The target is a HEAT repeat domain-containing protein from unclassified Candidatus Hydrogenedentes.

Target sequence: MTKLKAYDWGGDRGLLAGIDELIVAAQADKDKLAEIEQALVGVLQSDAKLPAKEYICRKLALIGTAGCVPALGEMLCDAELSDCARFALEAIPDASADEVLRGALDEAEGVARVGIVNTLGERGDQKSVPALQELGGSSDEVLSKAARAALRKIAQSE

Starting minibinder: MPRRPRLDPMSKIPLFVALPDADGEPVPFYVAAVPLPPGATAEEVAERARAALARHAELLEGAGPVKVDIEGEPFDLDALSPEDLER

Folding the sequences together gives this model.
Amino acid sequence: MTKLKAYDWGGDRGLLAGIDELIVAAQADKDKLAEIEQALVGVLQSDAKLPAKEYICRKLALIGTAGCVPALGEMLCDAELSDCARFALEAIPDASADEVLRGALDEAEGVARVGIVNTLGERGDQKSVPALQELGGSSDEVLSKAARAALRKIAQSE
Amino acid sequence: MPRRPRLDPMSKIPLFVALPDADGEPVPFYVAAVPLPPGATAEEVAERARAALARHAELLEGAGPVKVDIEGEPFDLDALSPEDLER
Repeated sequence: MTKLKAYDWGGDRGLLAGIDELIVAAQADKDKLAEIEQALVGVLQSDAKLPAKEYICRKLALIGTAGCVPALGEMLCDAELSDCARFALEAIPDASADEVLRGALDEAEGVARVGIVNTLGERGDQKSVPALQELGGSSDEVLSKAARAALRKIAQSE
Repeated sequence: MPRRPRLDPMSKIPLFVALPDADGEPVPFYVAAVPLPPGATAEEVAERARAALARHAELLEGAGPVKVDIEGEPFDLDALSPEDLER
């Protein structure tokens, strides 16, 4: 895990393949998957480089639980990290993912905010409906379109 | 046996487009994930990606070409080839 912090574009992909193999080998072992998850979260919360954090988010989309949600939630308002964070959060089968997405909705700006709206819609988050209805009337056309689309997706989840 | 990376058994790969930020600069925007079976072909990836994107047609109105992120490397969805999946 320590070497993962320094991973950058064009780096040693053998390191990533080694971690991928650990995850595959652990698929039948919940305790081992939880150990891998916590190690990845530790690197995610460090000064690791962007490619490393993007890789971690791709893995957490596969193996993540409620245990990684707070760390991913802290990334939602960062313009560079928001996309990979919400990619991972979208996949996590736990209500805490909806809570951090809702909590970030007012603070996030620009494209990151549009993304959070889109992910809340994909997750079918009923509690965000009042906020999304307000955003559907926004003068920001990209945001208002995203909010109306999210509302339609949420209505179909029912 | 080849030692090149392979897709995970239950892979999900993200699809991106470029959207303008507040200054008008194009930035990557994650749209949707594509669930893939192991050993998916480029044709299967494209087919599943188009199905996933159908849920996002309103958001994608006027957006640029869709990119597929395969292990951190972006590829044009419309030009995806078998070699792109074997890296």

Every statement about binding here comes from a prediction of the interface, so structures and outcomes alike are computed rather than measured.

The first mutant changes the binder from D to N at position 8 and Y to P at position 30. D8 grazes target K59 and L62, while Y30 lies against target D83, R86, F87 and E90, hydrogen bonding to all but F87. The pair is predicted to weaken binding and is dropped. N8 hydrogen bonds to target D20, but P30 loses the bonds to D83 and E90. Proline lacks both an aromatic ring and a backbone NH, so it probably suits this strand poorly.

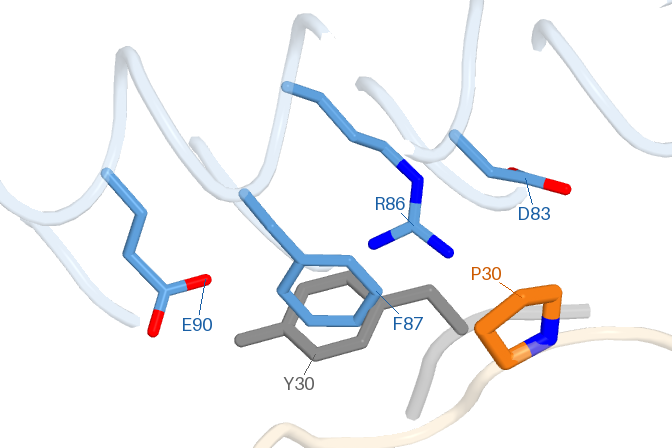
Y to P at position 30, with the old side chain gray, the new one orange, and target D83, R86, F87 and E90 blue. Each close-up shows one of several predicted models, with close polar atoms joined by dashes; the text goes by what most predictions agree on, which may be fewer bonds.

Next come F to M at position 29 and E to Y at position 61. F29, on the second strand, rests on target R86, V111, V114 and G115, and loop residue E61 forms a salt bridge with target K145. This mutant is predicted to bind much more weakly, so the parent stays. No reliable pose emerges, and the cost could lie in the lost ring, the lost charge or both.

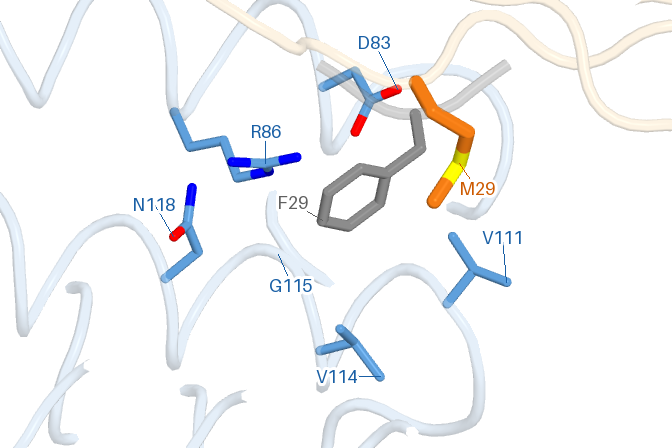
F to M at position 29, laid onto the parent's pose beside target R86, V111, V114 and G115.

I to F at position 13 is paired with E to M at position 71. I13 only brushes target F87, and E71 has a backbone hydrogen bond with target R13. Predicted binding weakens, and neither mutation is kept. F13 gains nothing from its ring, while M71 lies against target R13 and L16. Binder D69 gains a salt bridge to target R58 as E61 loses its own to target K145, leaving no clear explanation.

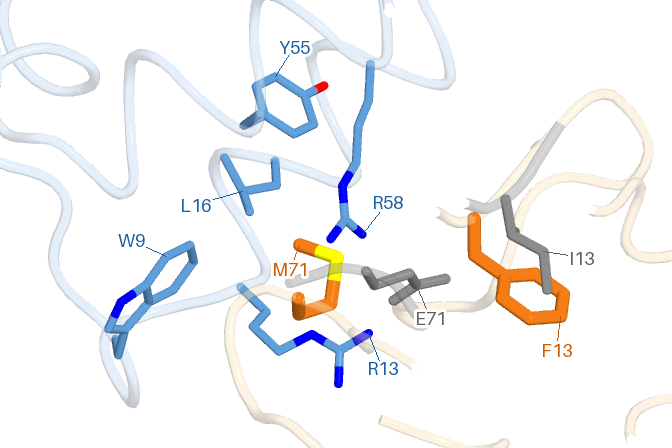
E to M at position 71 and I to F at position 13, with target W9, R13, L16, Y55 and R58.

Another mutant carries M to Y at position 10 and L to R at position 59. M10 sits in a loop at the edge of target L62, and L59, on the first helix, contacts target A146. The mutations are predicted to weaken binding greatly and are discarded. The binder cannot be placed with confidence. A long, charged arginine may fit badly against the small, nonpolar A146, though the tyrosine could contribute.

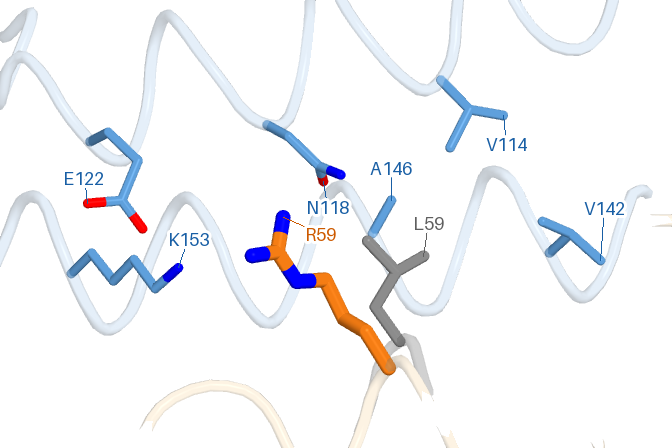
L to R at position 59, with target V114, N118, V142 and A146.

On the second strand, F to W at position 29 comes with A to V at position 33. F29 covers the target patch around V111 and V114, and A33 touches target F87. Much weaker binding is predicted, and the parent stands. There is no dependable pose to inspect. Both side chains grow, so crowding at either site is plausible.

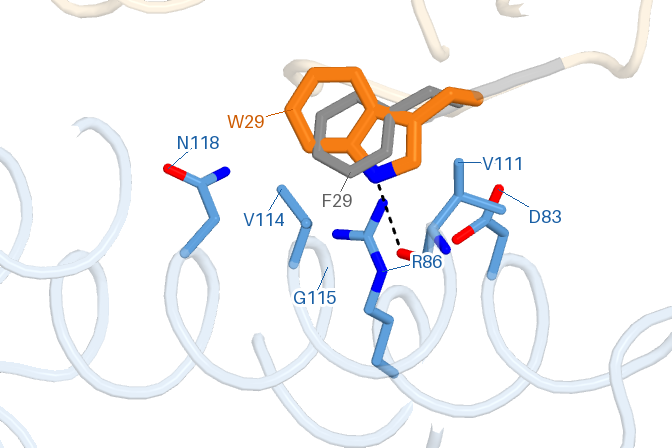
F to W at position 29, with target R86, V111, V114 and G115.

The same strand now takes P to L at position 28 and A to R at position 33. P28 skims target D83 and V111, while A33 sits on target F87. The mutant is predicted to bind more weakly and is set aside. L28 remains marginal, whereas R33 keeps the F87 contact, hydrogen bonds to that residue's backbone and forms a salt bridge with target E90. These apparently favorable contacts do not account for the result.

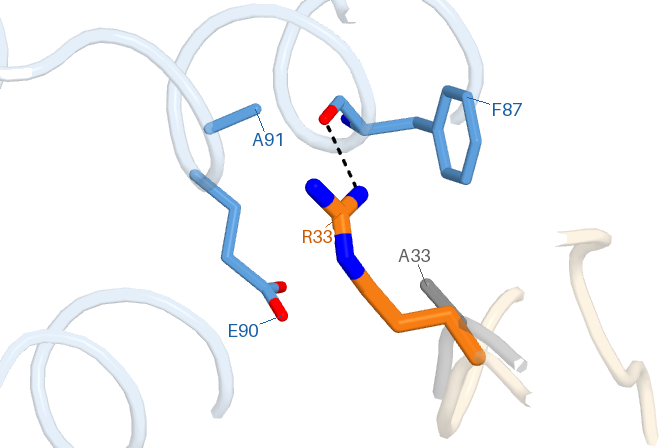
A to R at position 33, with target F87, E90 and A91.

P to H at position 20 is combined with E to Q at position 71. P20 lightly touches target V111, and E71 has its backbone hydrogen bond with target R13. Predicted binding is essentially unchanged, and the parent is retained. H20 makes no lasting contact and Q71 just reaches target R58, suggesting that neither original side chain contributes much in this parent.

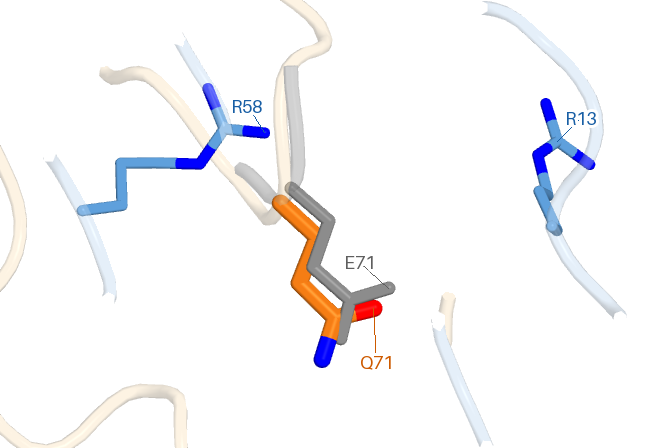
E to Q at position 71, with target R13 and R58.

The first strand receives K to I at position 12 and P to W at position 14. K12 makes only glancing contact with target L62, F87 and A91, and P14 rests on F87. Together they are predicted to strengthen binding, and this mutant becomes the parent. I12 lies against target R58 and L62, with a backbone hydrogen bond to R58, while W14 spreads over target E54, R58, C84 and F87. The broader nonpolar contact seems to outweigh the loss of binder Y30's hydrogen bonds to target D83 and E90, although neither mutation can be credited alone.

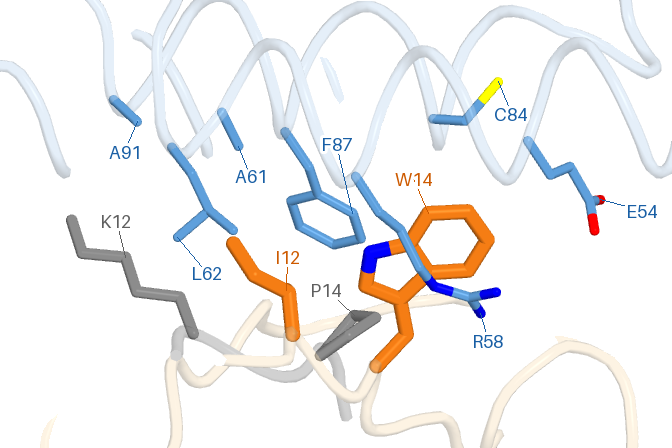
P to W at position 14 and K to I at position 12, with target E54, R58, L62, C84 and F87.

The following mutant has A to E at position 32 and E to G at position 71. A32 grazes target F87, and in this parent E71 forms a salt bridge with target R13. The prediction is for far weaker binding, so both are dropped. E32 lands near the target's acidic E90 and E122, and G71 has only a backbone hydrogen bond with R13. Charge repulsion is a likely cause, perhaps compounded by the missing salt bridge.

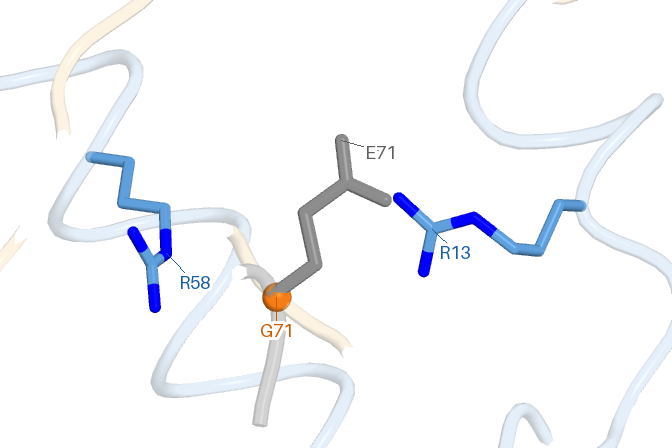
E to G at position 71, with target R13 and R58.

W to Y at position 14 is tried with F to H at position 29. W14 spans target E54, R58, C84 and F87, and F29 contacts target V111, V114 and G115. This mutant is predicted to bind more tightly and takes over as the parent. The smaller rings keep those partners apart from E54 and G115. Binder L19 now meets target V142, but V31 and H56 lose their hydrogen bonds to target N118, and L59 leaves target A146. Compact rings may let the binder settle better, though the contacts alone do not explain the gain.

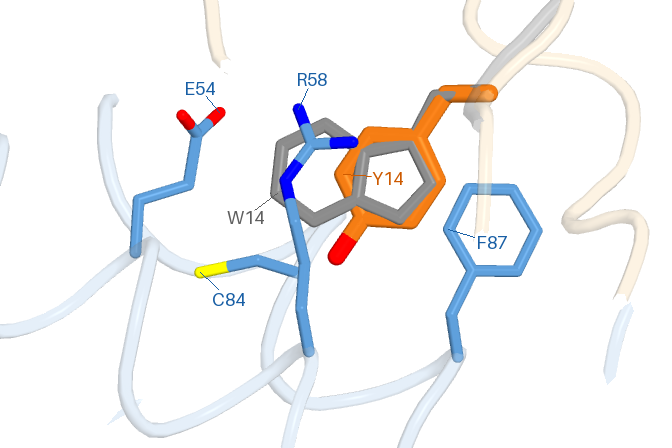
W to Y at position 14, with target E54, R58, C84 and F87.

S to Y at position 11 accompanies H to M at position 29. S11 scarcely reaches target L62, while H29 lies on target V111 and V114. The change is predicted to weaken binding and is not kept. Y11 finds no stable partner and M29 loses V114, even as the binder's contacts with target N118 and A146 return. A flat ring of moderate size may cover these valines best, which would also fit the earlier methionine and tryptophan mutants.

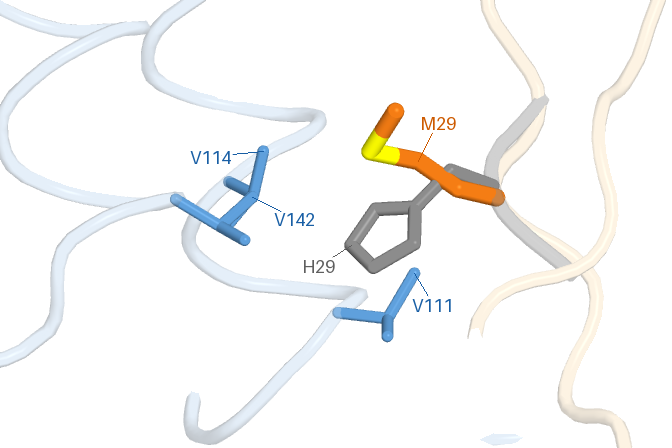
H to M at position 29, with target V111, V114 and V142.

The next pair is M to E at position 10 and I to V at position 70. M10 now lies against target Q27 and L62, whereas I70, on the third strand, has no persistent target contact. Binding is predicted to be much weaker, leaving the parent in place. E10 keeps L62 but loses Q27, and V70 stays off the interface. A charge beside leucine is probably unfavorable, and the shorter valine might also disturb the binder's own packing.

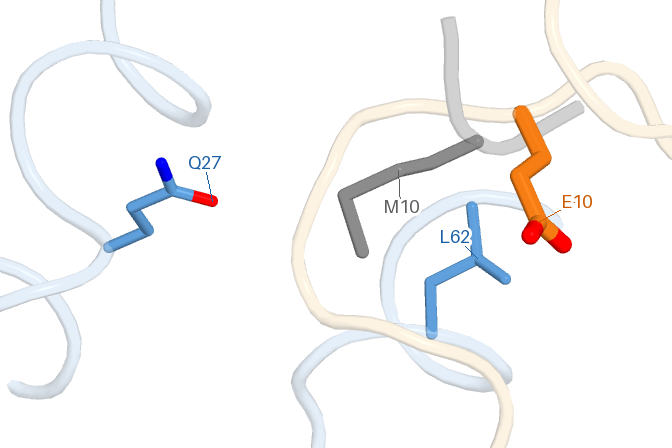
M to E at position 10, with target Q27 and L62.

In the first helix, R to D at position 55 joins E to V at position 58. R55 has a salt bridge with target E122 and a backbone hydrogen bond with target K153. E58 touches target A149 and pairs with target R152. These mutations are predicted to weaken binding sharply and are rejected. The binder shifts, with D55 pairing with K153 and V58 touching target K145, while binder M10 loses target L62 and I12 loses its bond to target R58. The original charge pairs may help hold the whole binder in register.

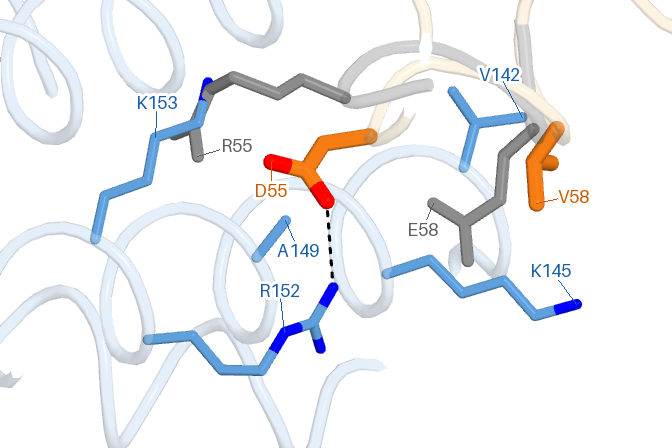
R to D at position 55 and E to V at position 58, with the parent laid onto the new pose beside target K145, A149, R152 and K153.

Y to E at position 14 is made alongside G to M at position 72. Y14 sits against target R58, C84 and F87, and loop residue G72 brushes target W9 and R58. The mutant is predicted to bind far more weakly and goes no further. Its pose is uncertain. Despite the nearby arginine, glutamate probably cannot replace the broad surface of tyrosine or tryptophan, though losing the flexible glycine may also matter.

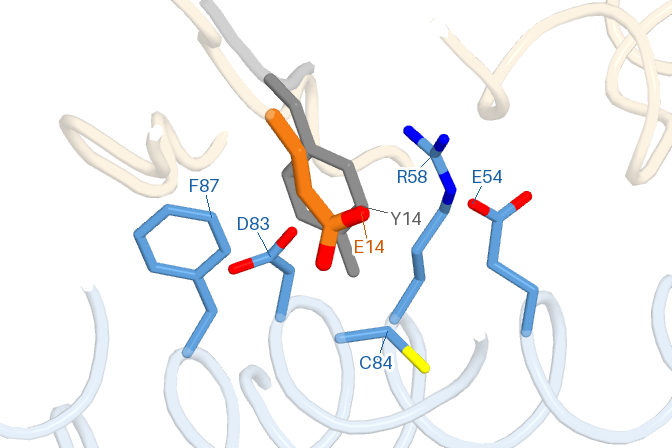
Y to E at position 14, laid onto the parent's pose beside target E54, R58, D83, C84 and F87.

A further mutant combines Y to R at position 30 with E to D at position 58. Y30 contacts target D83 and F87 and has a backbone hydrogen bond with target R86, while E58 meets target A149 and R152. Weaker binding is predicted, so the parent is unchanged. R30 keeps those contacts and adds a salt bridge to D83. D58 still pairs with R152 but leaves A149, and binder I12 loses its bond to target R58. The added charge pair apparently does not make up for the lost ring and shorter reach.

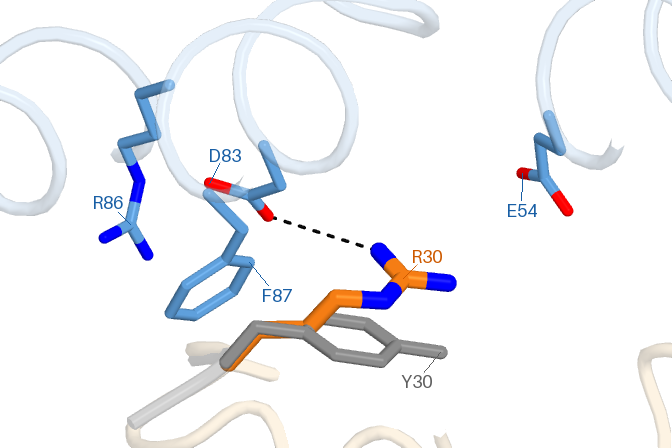
Y to R at position 30, with target E54, D83, R86 and F87.

H to M at position 56 comes with R to Y at position 87. H56 rests on target E122 and hydrogen bonds to target K153, and the binder's terminal R87 lies near the like charge of target R13. The pair is predicted to weaken binding substantially and is discarded. No trustworthy pose results. Methionine is a poor substitute for histidine's hydrogen bond, which may outweigh any relief of repulsion at the terminus.

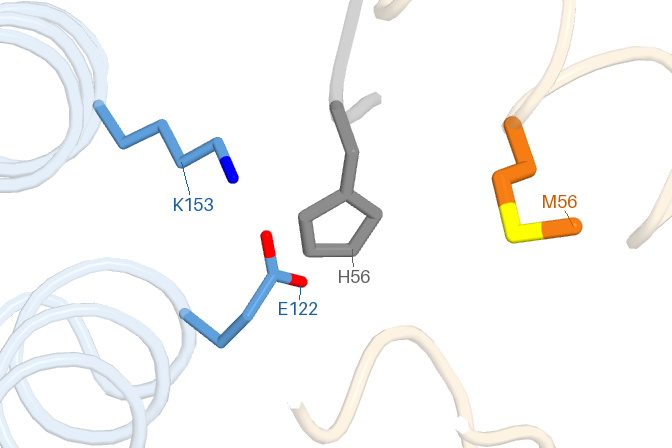
H to M at position 56, laid onto the parent's pose beside target E122 and K153.

V to L at position 31 is paired with G to E at position 72. V31 has slight contact with target F87, as G72 does with target W9 and R58. This mutant is predicted to bind much more weakly, and neither mutation is kept. Without a reliable pose the cause is unclear. Both replacements of G72 occur in strongly weakened predictions, so the loop may need glycine, but neither is tested alone.

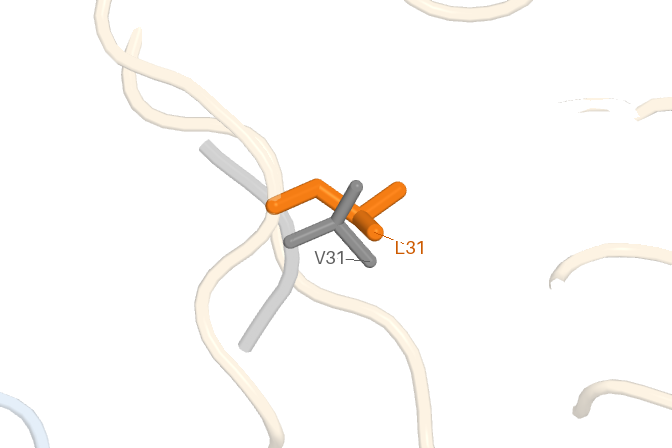
V to L at position 31, with no target residue close enough to be drawn.

The best design overall is the current parent, which differs from the start by K to I at position 12, P to Y at position 14 and F to H at position 29. It is predicted to bind much more tightly than the starting minibinder, and its interface is modelled with confidence.

Final sequence: MPRRPRLDPMSIIYLFVALPDADGEPVPHYVAAVPLPPGATAEEVAERARAALARHAELLEGAGPVKVDIEGEPFDLDALSPEDLER

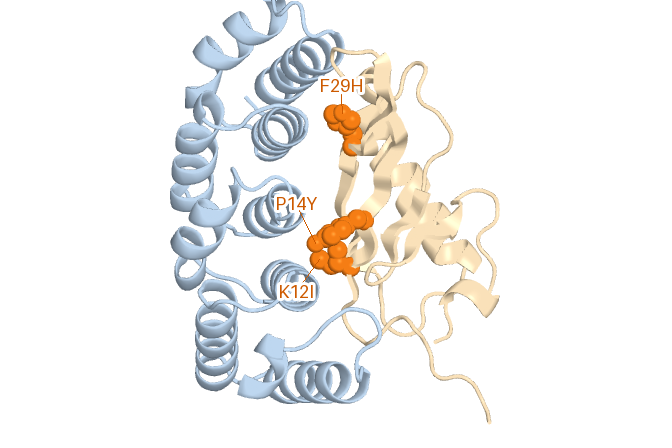
The whole final complex, with the target pale blue, the binder pale orange and the side chains that differ from the start as orange spheres.

The predictions favor a binder whose strands lay nonpolar and aromatic side chains across this target, although paired mutations make each single preference an inference. Position 12 suits an aliphatic residue against target L62, with a backbone hydrogen bond to target R58. Position 14 suits an aromatic ring over target R58, C84 and F87. Position 29 favors a compact ring on target V111 and V114, and position 30 a tyrosine on target D83 and F87. Binder M10, L19 and the small A33 add nonpolar contact around them.

On the helix, the predictions favor keeping the polar partners: R55 with target E122, H56 with target K153, and E58 with target R152. They argue against acidic residues at binder positions 10, 14 and 32, proline at 30, methionine or tryptophan at 29, charge reversal at 55, arginine at 59 and replacement of G72. Extra salt bridges from arginine at position 30 or 33 are not enough to improve predicted binding in the mutants that carry them.